# Recognizing a helical face of BlpT with an antibody Fv

A protein surface that mixes exposed hydrocarbon with charge poses a double problem: a binder must cover the nonpolar side chains while leaving their polar neighbors with partners or water. The bacterial protein BlpT presents such a site, with leucines and isoleucine on its helices and acidic and basic residues close by. All structures and binding effects described here are predicted by computation, not measured in a laboratory.

Target sequence: MTDTDPIKRAHTLITDLNKAYQACKQASADDVRFQEQLNSILGFLAKAETVDNRFLIELEKFYQISSLLMGLSALDPDAPTRAAWRAYDRFHFDQVKTKLILNENQRAN

Starting antibody Fv: VH: EVQLVQSGAEVKKPGSSVKVSCKASGGALSSYLTSWVRQAPGQGLEWMGGIFLLLDETNYAQKFQGRVTITADESTSTAYMELSSLRSEDTAVYYCARVGVSDRYKLGTSWGQGTLVTVSS VL: NFMLTQPHSVSESPGKTVTISCTRSSGNIGRYSVYWYQQRPGSAPTTVIYRNDERPSGVPDRFSGSIDSSSNSASLTISGLKTEDEADYYCQSSESILSDQVFGGGTKLTVL

Predicted starting complex, target first:
């Protein structure tokens, strides 16, 4: 019963995002930055074995950079890319943000 | 709410340098794009450059390339802008501004209170 | 490089509606986010619109933004004008998150 594995789920969602993005990707500097973030996080996920603090921090970094690029830049994602991003955003909140908040609360005790 | 607090006003002679600080009271500095914007008396806003630590990128407006250096110290949550070879036309209020994800669904922005730099002989 | 052109001043009576334009000299305005800032005298700017038409928390819904690709311009619209809306307004855009950011020249709004 590994189908609910957060590592596999993240990998699938970001792979789907990357595939959708290829259809609307352009040559701007922000497109290069976003592609590099996709490549880097997919490489990390391919080697990840546990949902530990490093896993959470690496996905949070990817989310912070990608949210800024999606919100401020000329990426202008098409509807499939926006849908794939929203699917990842939902996963990120449920499985990454909440766990980061819980870990901070436990350390503050 | 994140607050940006800048260093105090300065009076400088032509040819000297000034270094303005911008300290964030909350949130990690690395998570945000920090920009420096100036405003000469009676004039509009002018972008000088910015730093985004998560991408390890620092970029400067072409007008200021070679005179401006933007840095950050993550341990103190403080960004810095240094402008060298000062001229009288560099007299302005210098602002730091910060852009990033402030909540789940919206980009957030914050501006510092401004730092007056006066360049006179 | 490109320029953003705004009217130097606009005026209107309380309760009415004003529109401030921001015209981009080259490149498609619709490809890049447009921001709008309010600056009251003696104060730092504050953001009233980001990403063309979105409001930060605390900004009243009487502030709205729009893009018109045919005129290559953005607009800030303020309805139900109040005397506290009297300020300078600046638009901003760019070609990349870390490239040269360009501000419009600013528009002085007077509420008579």
């Amino acid at each position: 019963m590994t189908d609910t594995d957060p590592i596999k789920r993240a990998h699938t969602l970001i792979t789907d995002l990357n595939k959708a993005y290829q259809a609307c990707k352009q040559a701007s500097a922000d497109d290069v930055r976003f592609q590099e973030q996709l490549n880097s996080i997919l490489g990390f996920l391919a080697k990840a074995e546990t949902v530990d603090n490093r896993f959470l921090i690496e996905l949070e970094k990817f989310y912070q950079i990608s949210s800024l690029l999606m919100g401020l830049s000329a990426l202008d994602p098409d509807a499939p890319t926006r849908a794939a991003w929203r699917a990842y955003d939902r996963f990120h909140f449920d499985q990454v943000k909440t766990k980061l908040i819980l870990n901070e609360n436990q350390r503050a005790n | 709410e994140v607050q940006l607090v800048q260093s105090g006003a300065e009076v400088k002679k032509p040819g000297s340098s000034v270094k303005v600080s911008c300290k964030a009271s909350g949130g990690a500095l690395s998570s945000y794009l920090t920009s420096w914007v100036r405003q000469a008396p009676g004039q509009g806003l002018e972008w000088m450059g910015g730093i985004f630590l998560l991408l390890d990128e620092t970029n400067y407006a072409q007008k200021f390339q070679g005179r401006v250096t933007i840095t950050a110290d993550e341990s103190t949550s403080t960004a810095y802008m240094e402008l060298s070879s000062l001229r009288s036309e560099d007299t302005a209020v210098y602002y730091c501004a910060r852009v990033g994800v402030s909540d789940r669904y919206k980009l957030g922005t914050s501006w510092g209170q401004g730092t007056l730099v006066t360049v006179s002989s | 490089n490109f320029m953003l052109t705004q009217p130097h001043s606009v005026s209107e009576s309380p309760g009415k509606t004003v529109t401030i334009s921001c015209t981009r000299s080259s490149g498609n305005i619709g490809r890049y986010s447009v921001y709008w800032y309010q600056q009251r005298p003696g104060s730092a700017p504050t953001t009233v619109i980001y990403r063309n038409d979105e409001r930060p928390s605390g900004v009243p819904d009487r502030f709205s933004g729009s893009i018109d690709s045919s005129s290559n311009s953005a607009s800030l619209t303020i309805s139900g004008l109040k005397t506290e809306d009297e300020a300078d307004y600046y638009c901003q855009s760019s070609e990349s998150i870390l490239s040269d950011q360009v501000f419009g020249g600013g528009t002085k709004l007077t509420v008579l």

Numbering runs sequentially along each chain. Antibody residues are marked heavy or light, and unmarked residues belong to the target. Each design is made from the template, the best design so far.

## Light CDR3 and the heavy loops around D30, R33 and L68

Light S96Y + light I97W, when placed in the starting template, shifts predicted binding very unfavorably. In the template, light S96 hydrogen-bonds to D30 and R33, while light I97 lies against D30, L68, L69 and L72 and bonds to D30 through its backbone. The variant has no reliable pose. Two large aromatic rings may be more than this fitted corner can hold.

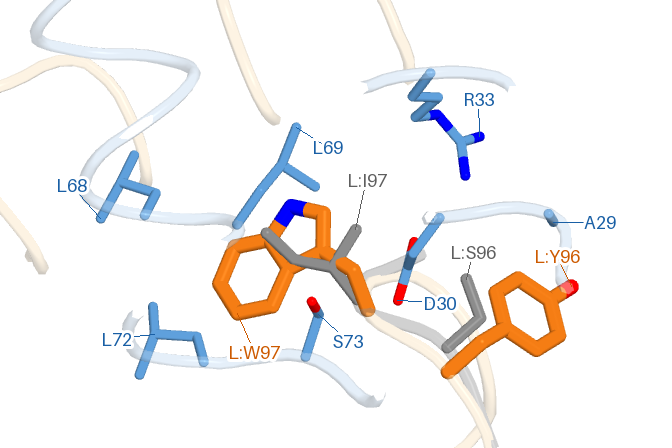
Light S96Y + light I97W near D30, R33 and L72, with old side chains gray, new ones orange and target residues blue. Each close-up shows one of several predicted models, with close polar atoms joined by dashes; the discussion ignores those that don't recur across predictions.

The modeled complex suggests that heavy V99P + heavy S102D + light S99D leaves binding about unchanged. Heavy P99 keeps the valine's contact with L72 and adds L68. Heavy D102 only grazes Y63, and light D99 finds no steady partner. Heavy L29 gains E60 and heavy V101 gains L68, but heavy L107 leaves G71 and L72. Gains and losses plausibly cancel, and the edits are not kept.

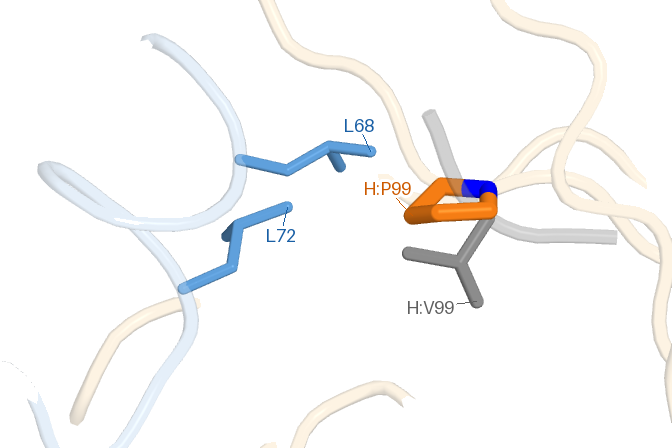
Heavy V99P beside L68 and L72.

Built from the same template, heavy N59Y + light S96T is predicted to be the weaker binder. The tyrosine reaches R33 only marginally, and the threonine trades the serine's hydrogen bonds for a glancing contact with D30. The pose shifts: heavy L54 moves from I65 to K61 and heavy V101 meets L68, while heavy V99 loses L72 and heavy L107 loses G71. Retaining a hydroxyl does not guarantee retaining its bonds.

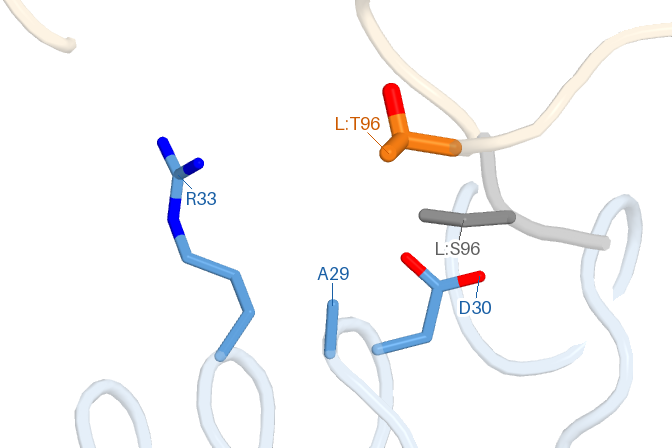
Light S96T beside A29, D30 and R33.

For heavy S31K + heavy E57Y + light S96K, the prediction is greatly weakened binding. Heavy S31 only brushes Q64 in the template, but heavy E57 forms a salt bridge with R33, which light S96 also engages. No dependable pose emerges. Removing the acid and placing a lysine near that arginine probably turns attraction into repulsion.

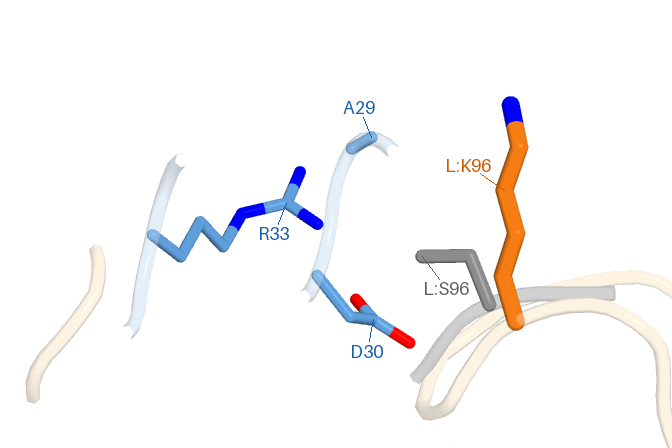
Light S96K beside A29, D30 and R33.

The heavy E57Q + light I97S variant loses much of its predicted affinity and cannot be placed with confidence. Glutamine lacks the charge for the R33 salt bridge, and serine is too small and polar to cover L68, L69 and L72 as isoleucine does. Either loss could account for the result.

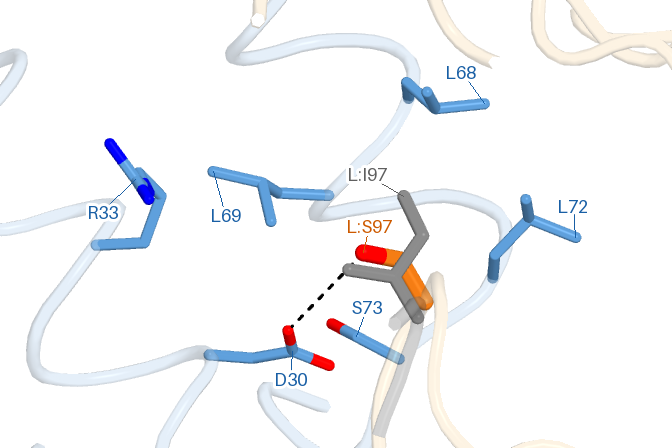
Light I97S near D30, L68, L69 and L72.

## Light CDR1 and the loops at Q26 and A74

Introducing light R31S + light L98D into the template shifts computed binding unfavorably, leaving the pose uncertain. Light R31 hydrogen-bonds to Q26 and the backbone of A74, a span that serine is unlikely to bridge. Light L98 rests against R33. An aspartate there might seem a natural partner for arginine, but any such benefit fails to rescue this pair.

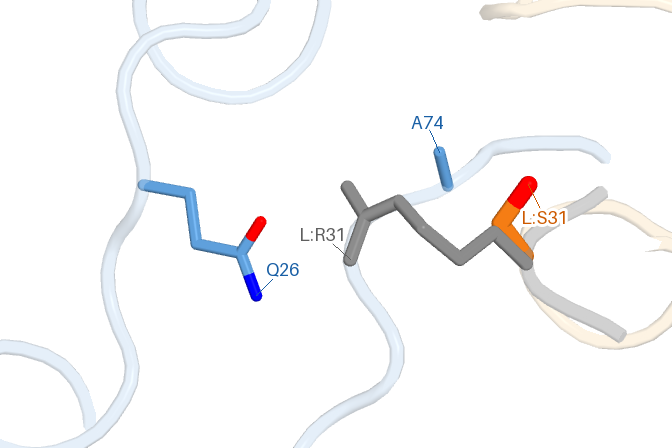
Light R31S, laid onto the template's pose, with Q26 and A74.

Modeling suggests that light R31F + light Y32Q + light S33T loosens binding. The arginine's hydrogen bonds and the tyrosine's packing against A74 give way to faint contacts with A74. Light S33 bonds to the G71 backbone and touches L72, whereas threonine sits against S73 and A74. Light Y35 and light R51 gain bonds to the target backbone and light Y50 meets L72, but light S96 loses R33. The new contacts apparently do not repay the old.

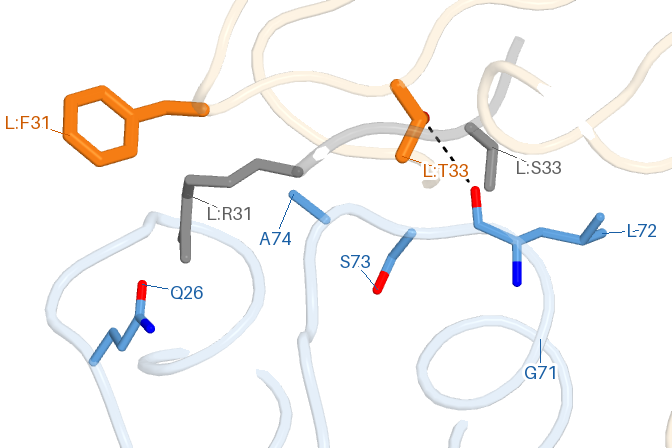
Light R31F + light S33T near Q26, G71, L72 and A74.

## The flanks at F93 and D30

The heavy V101T + heavy R104W + light L98R variant is expected to be a far weaker binder than the template. Heavy V101 originally skims Q64 and S67, heavy R104 lies against F93, and light L98 against R33. Repulsion between light R98 and R33 is a reasonable suspect, though without a trustworthy pose it cannot be separated from the heavy-chain changes.

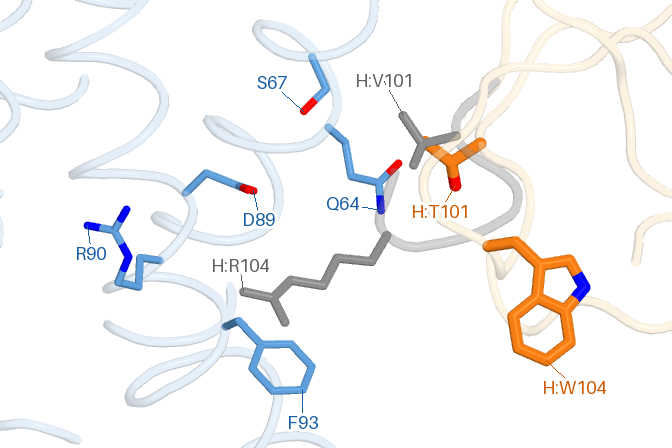
Heavy V101T + heavy R104W, laid onto the template's pose, with Q64, S67 and F93.

With heavy S31E + heavy R104Q + light R31W, computed binding is sharply weakened and no pose is well defined. The edits put an acid near Q64, shorten the side chain against F93, and replace the arginine that links Q26 and A74. A rigid indole probably cannot reproduce that arginine's hydrogen bonds.

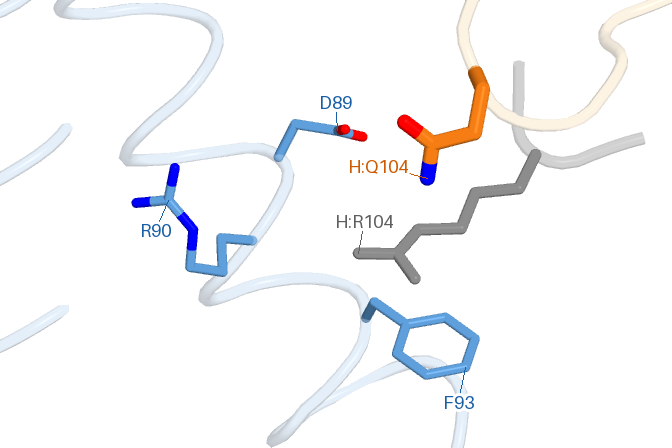
Heavy R104Q, laid onto the template's pose, with D89, R90 and F93.

The heavy L107Q + light R51S + light S96R variant suffers a large loss of predicted affinity. In the template, heavy L107 covers G71 and L72, and light R51 also leans on G71. The new arrangement is unresolved, but polar replacements likely cover this patch poorly, while light R96 brings bulk and positive charge toward R33.

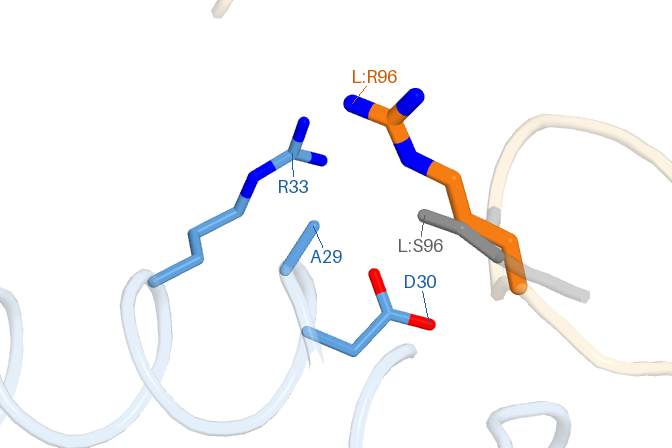
Light S96R beside A29, D30 and R33.

Light R31K + light S96Y, placed in the template, moves predicted binding in the unfavorable direction. Lysine keeps the bond to Q26 but not that to the A74 backbone, consistent with its more compact charged group. Tyrosine lies against A29 and D30 without the serine's hydrogen bonds, and light L98 loses R33. Added packing seems a poor exchange for these polar contacts.

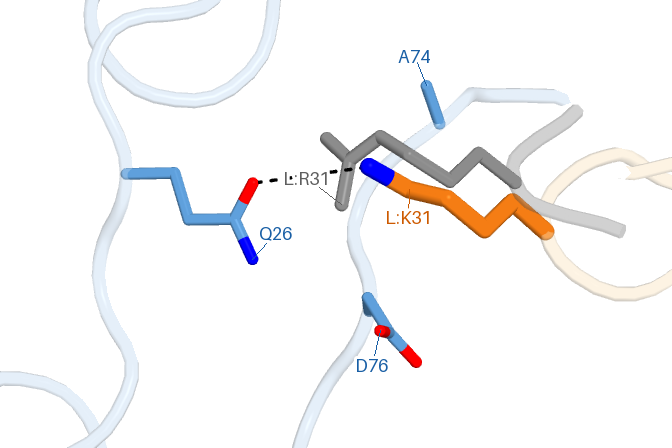
Light R31K with Q26, A74 and D76.

The model indicates that heavy R104W + light S33F + light S96R greatly loosens binding, with no settled pose. Besides altering the contact with F93, the design replaces two serines that bond to the G71 backbone and to D30 and R33. Small residues so close to the target probably leave little room for growth.

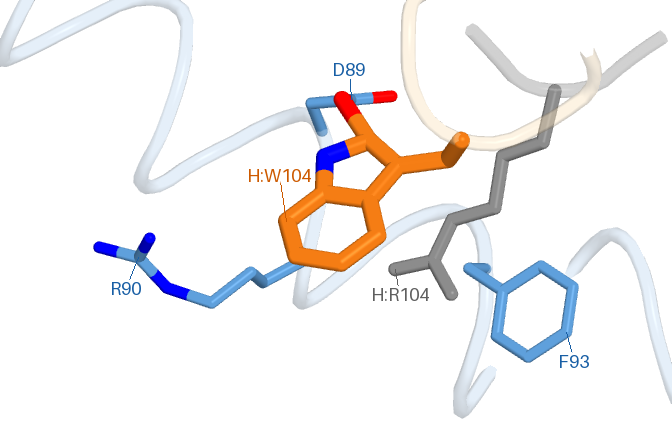
Heavy R104W with D89, R90 and F93.

Made from the still unchanged template, heavy R104Y + light R51S + light S96I is by far the weaker binder in the prediction. The edits change the partners of F93 and G71 and remove the hydroxyl that serves D30 and R33. That hydroxyl may matter, but no credible pose is available to apportion the loss.

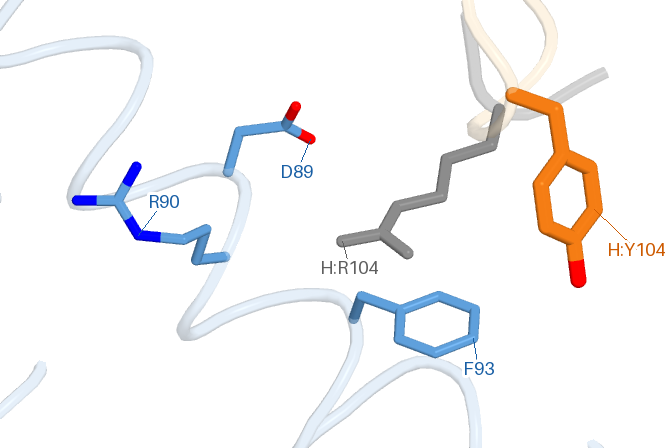
Heavy R104Y with D89, R90 and F93.

## The heavy loops along the helix from Q64 to L72

For heavy F52H + heavy V99I + heavy G100L, the computed verdict is weaker binding. Heavy F52 covers I65 and L68, whereas the more polar histidine meets Q64 instead. Heavy I99 retains L72, and heavy L100 loses even the glycine's slight contact with L68. Heavy L107 also leaves G71 and L72, and light S96 loses R33. Poorer coverage of the nonpolar helix face is a likely cause.

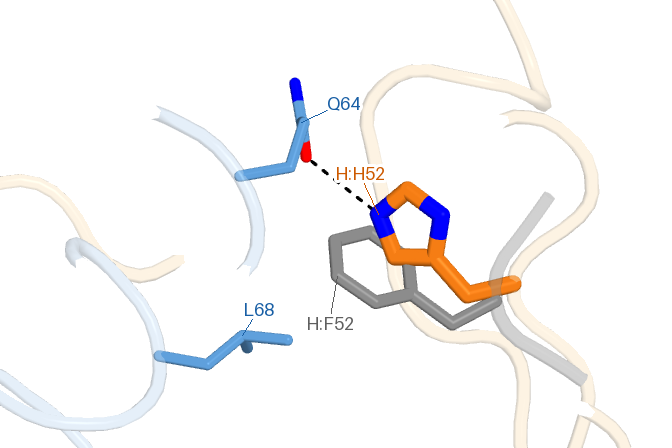
Heavy F52H with Q64 and L68, the template laid onto the new pose.

The heavy Y105W + heavy T109V + light I97L variant gains predicted affinity and becomes the template. Heavy Y105 has no steady contact, but tryptophan settles against S67, M70, W85 and R86. It hydrogen-bonds to the S67 backbone, and its own backbone bonds to Y63. Light L97 gives up packing against D30 yet keeps the backbone bond to it and the contacts with L68, L69 and L72. Heavy position 109 stays out of contact. The indole, broad and able to donate a hydrogen bond, is the likeliest contributor, although no design isolates it.

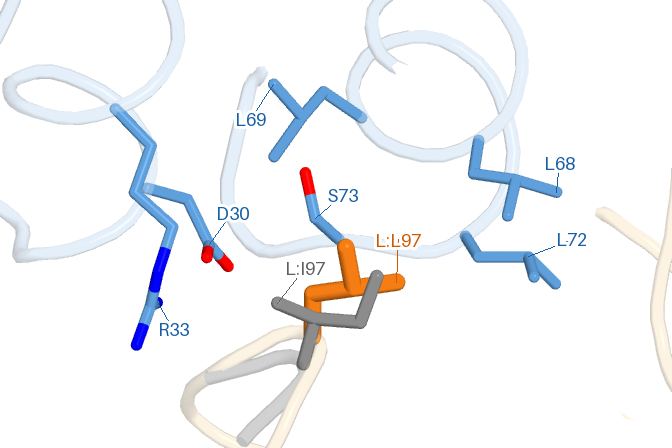
Light I97L near D30, L68, L69 and L72.

Heavy D103E + heavy R104H + heavy L107F, added to this new template, shifts modeled binding favorably and is carried forward. The longer glutamate rests on F93, which aspartate only grazes, and histidine preserves the arginine's contact with that ring. Phenylalanine extends the leucine's coverage of G71 and L72 to S67 and L68. Heavy W105 gains G71 and light S96 picks up a bond to D30, while heavy V99 loses L72. Fuller packing plausibly explains the gain, and arginine is evidently not required at heavy position 104.

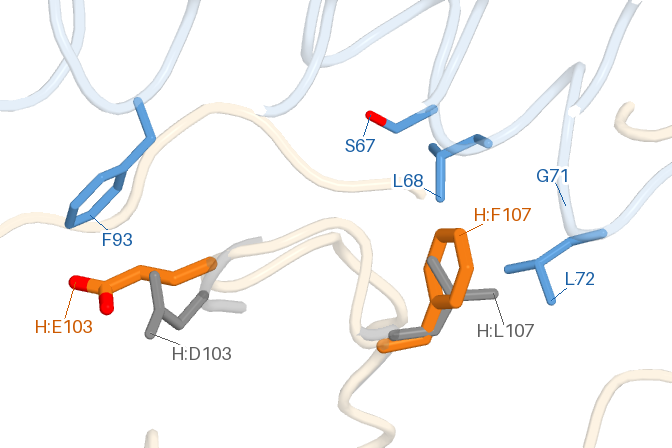
Heavy D103E + heavy L107F with S67, L68, G71, L72 and F93.

The modeled complex suggests that heavy S30R + heavy G108I tightens binding relative to that template, and both edits are kept. Neither position touches the target steadily before or after, so direct contacts do not explain the result. Elsewhere, heavy V99 regains L72 and the backbone of heavy W105 bonds to D89, which may reflect an indirect adjustment of heavy CDR3.

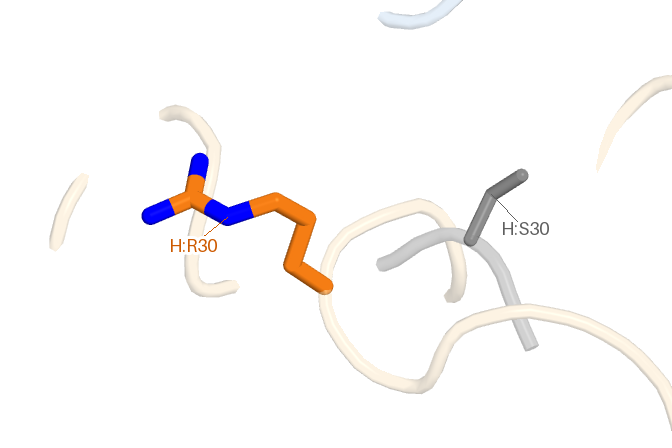
Heavy S30R, with the preceding template laid onto the new pose.

## The interface as a whole

This last design is the best overall, with a confidently modeled interface and far better predicted binding than the start. It carries heavy S30R + heavy D103E + heavy R104H + heavy Y105W + heavy L107F + heavy G108I + heavy T109V + light I97L.

Final sequence: VH: EVQLVQSGAEVKKPGSSVKVSCKASGGALRSYLTSWVRQAPGQGLEWMGGIFLLLDETNYAQKFQGRVTITADESTSTAYMELSSLRSEDTAVYYCARVGVSEHWKFIVSWGQGTLVTVSS VL: NFMLTQPHSVSESPGKTVTISCTRSSGNIGRYSVYWYQQRPGSAPTTVIYRNDERPSGVPDRFSGSIDSSSNSASLTISGLKTEDEADYYCQSSESLLSDQVFGGGTKLTVL

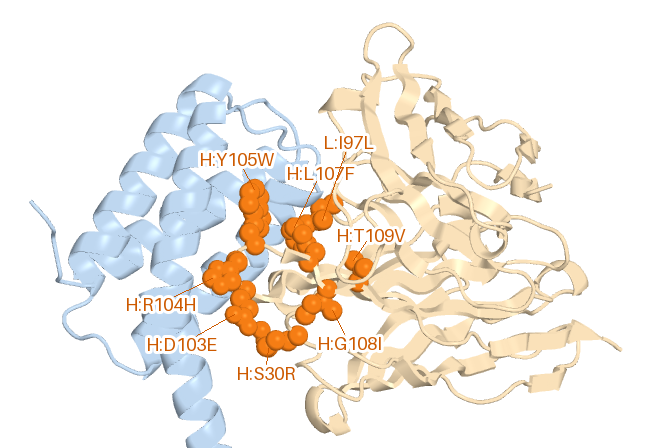
The final complex, with the target pale blue, the binder pale orange and side chains that differ from the start as orange spheres.

The predictions favor broad nonpolar coverage of the central helix: heavy F52, heavy L54 and heavy L55 over I65, an aromatic heavy F107 across S67, L68, G71 and L72, and a medium aliphatic residue at light position 97 against the leucines. Heavy W105 extends that surface toward M70, W85 and R86, while heavy E103 and heavy H104 rest on F93.

At the rim, they favor an acid at heavy position 57 and leucine at light position 98 for R33, and a small hydroxyl at light position 33 for the G71 backbone. Light R31 supplies long polar reach, finally engaging Q26, S28, D31 and A74. Serine remains the safest choice at light position 96: every design that replaces it fares worse, although none changes it alone and it is not among the final steady contacts.

The changes to avoid, as inferred from combined edits, are positive charge near R33, bulk at these close-set serines, and polar side chains in place of those covering I65, L68 and L72.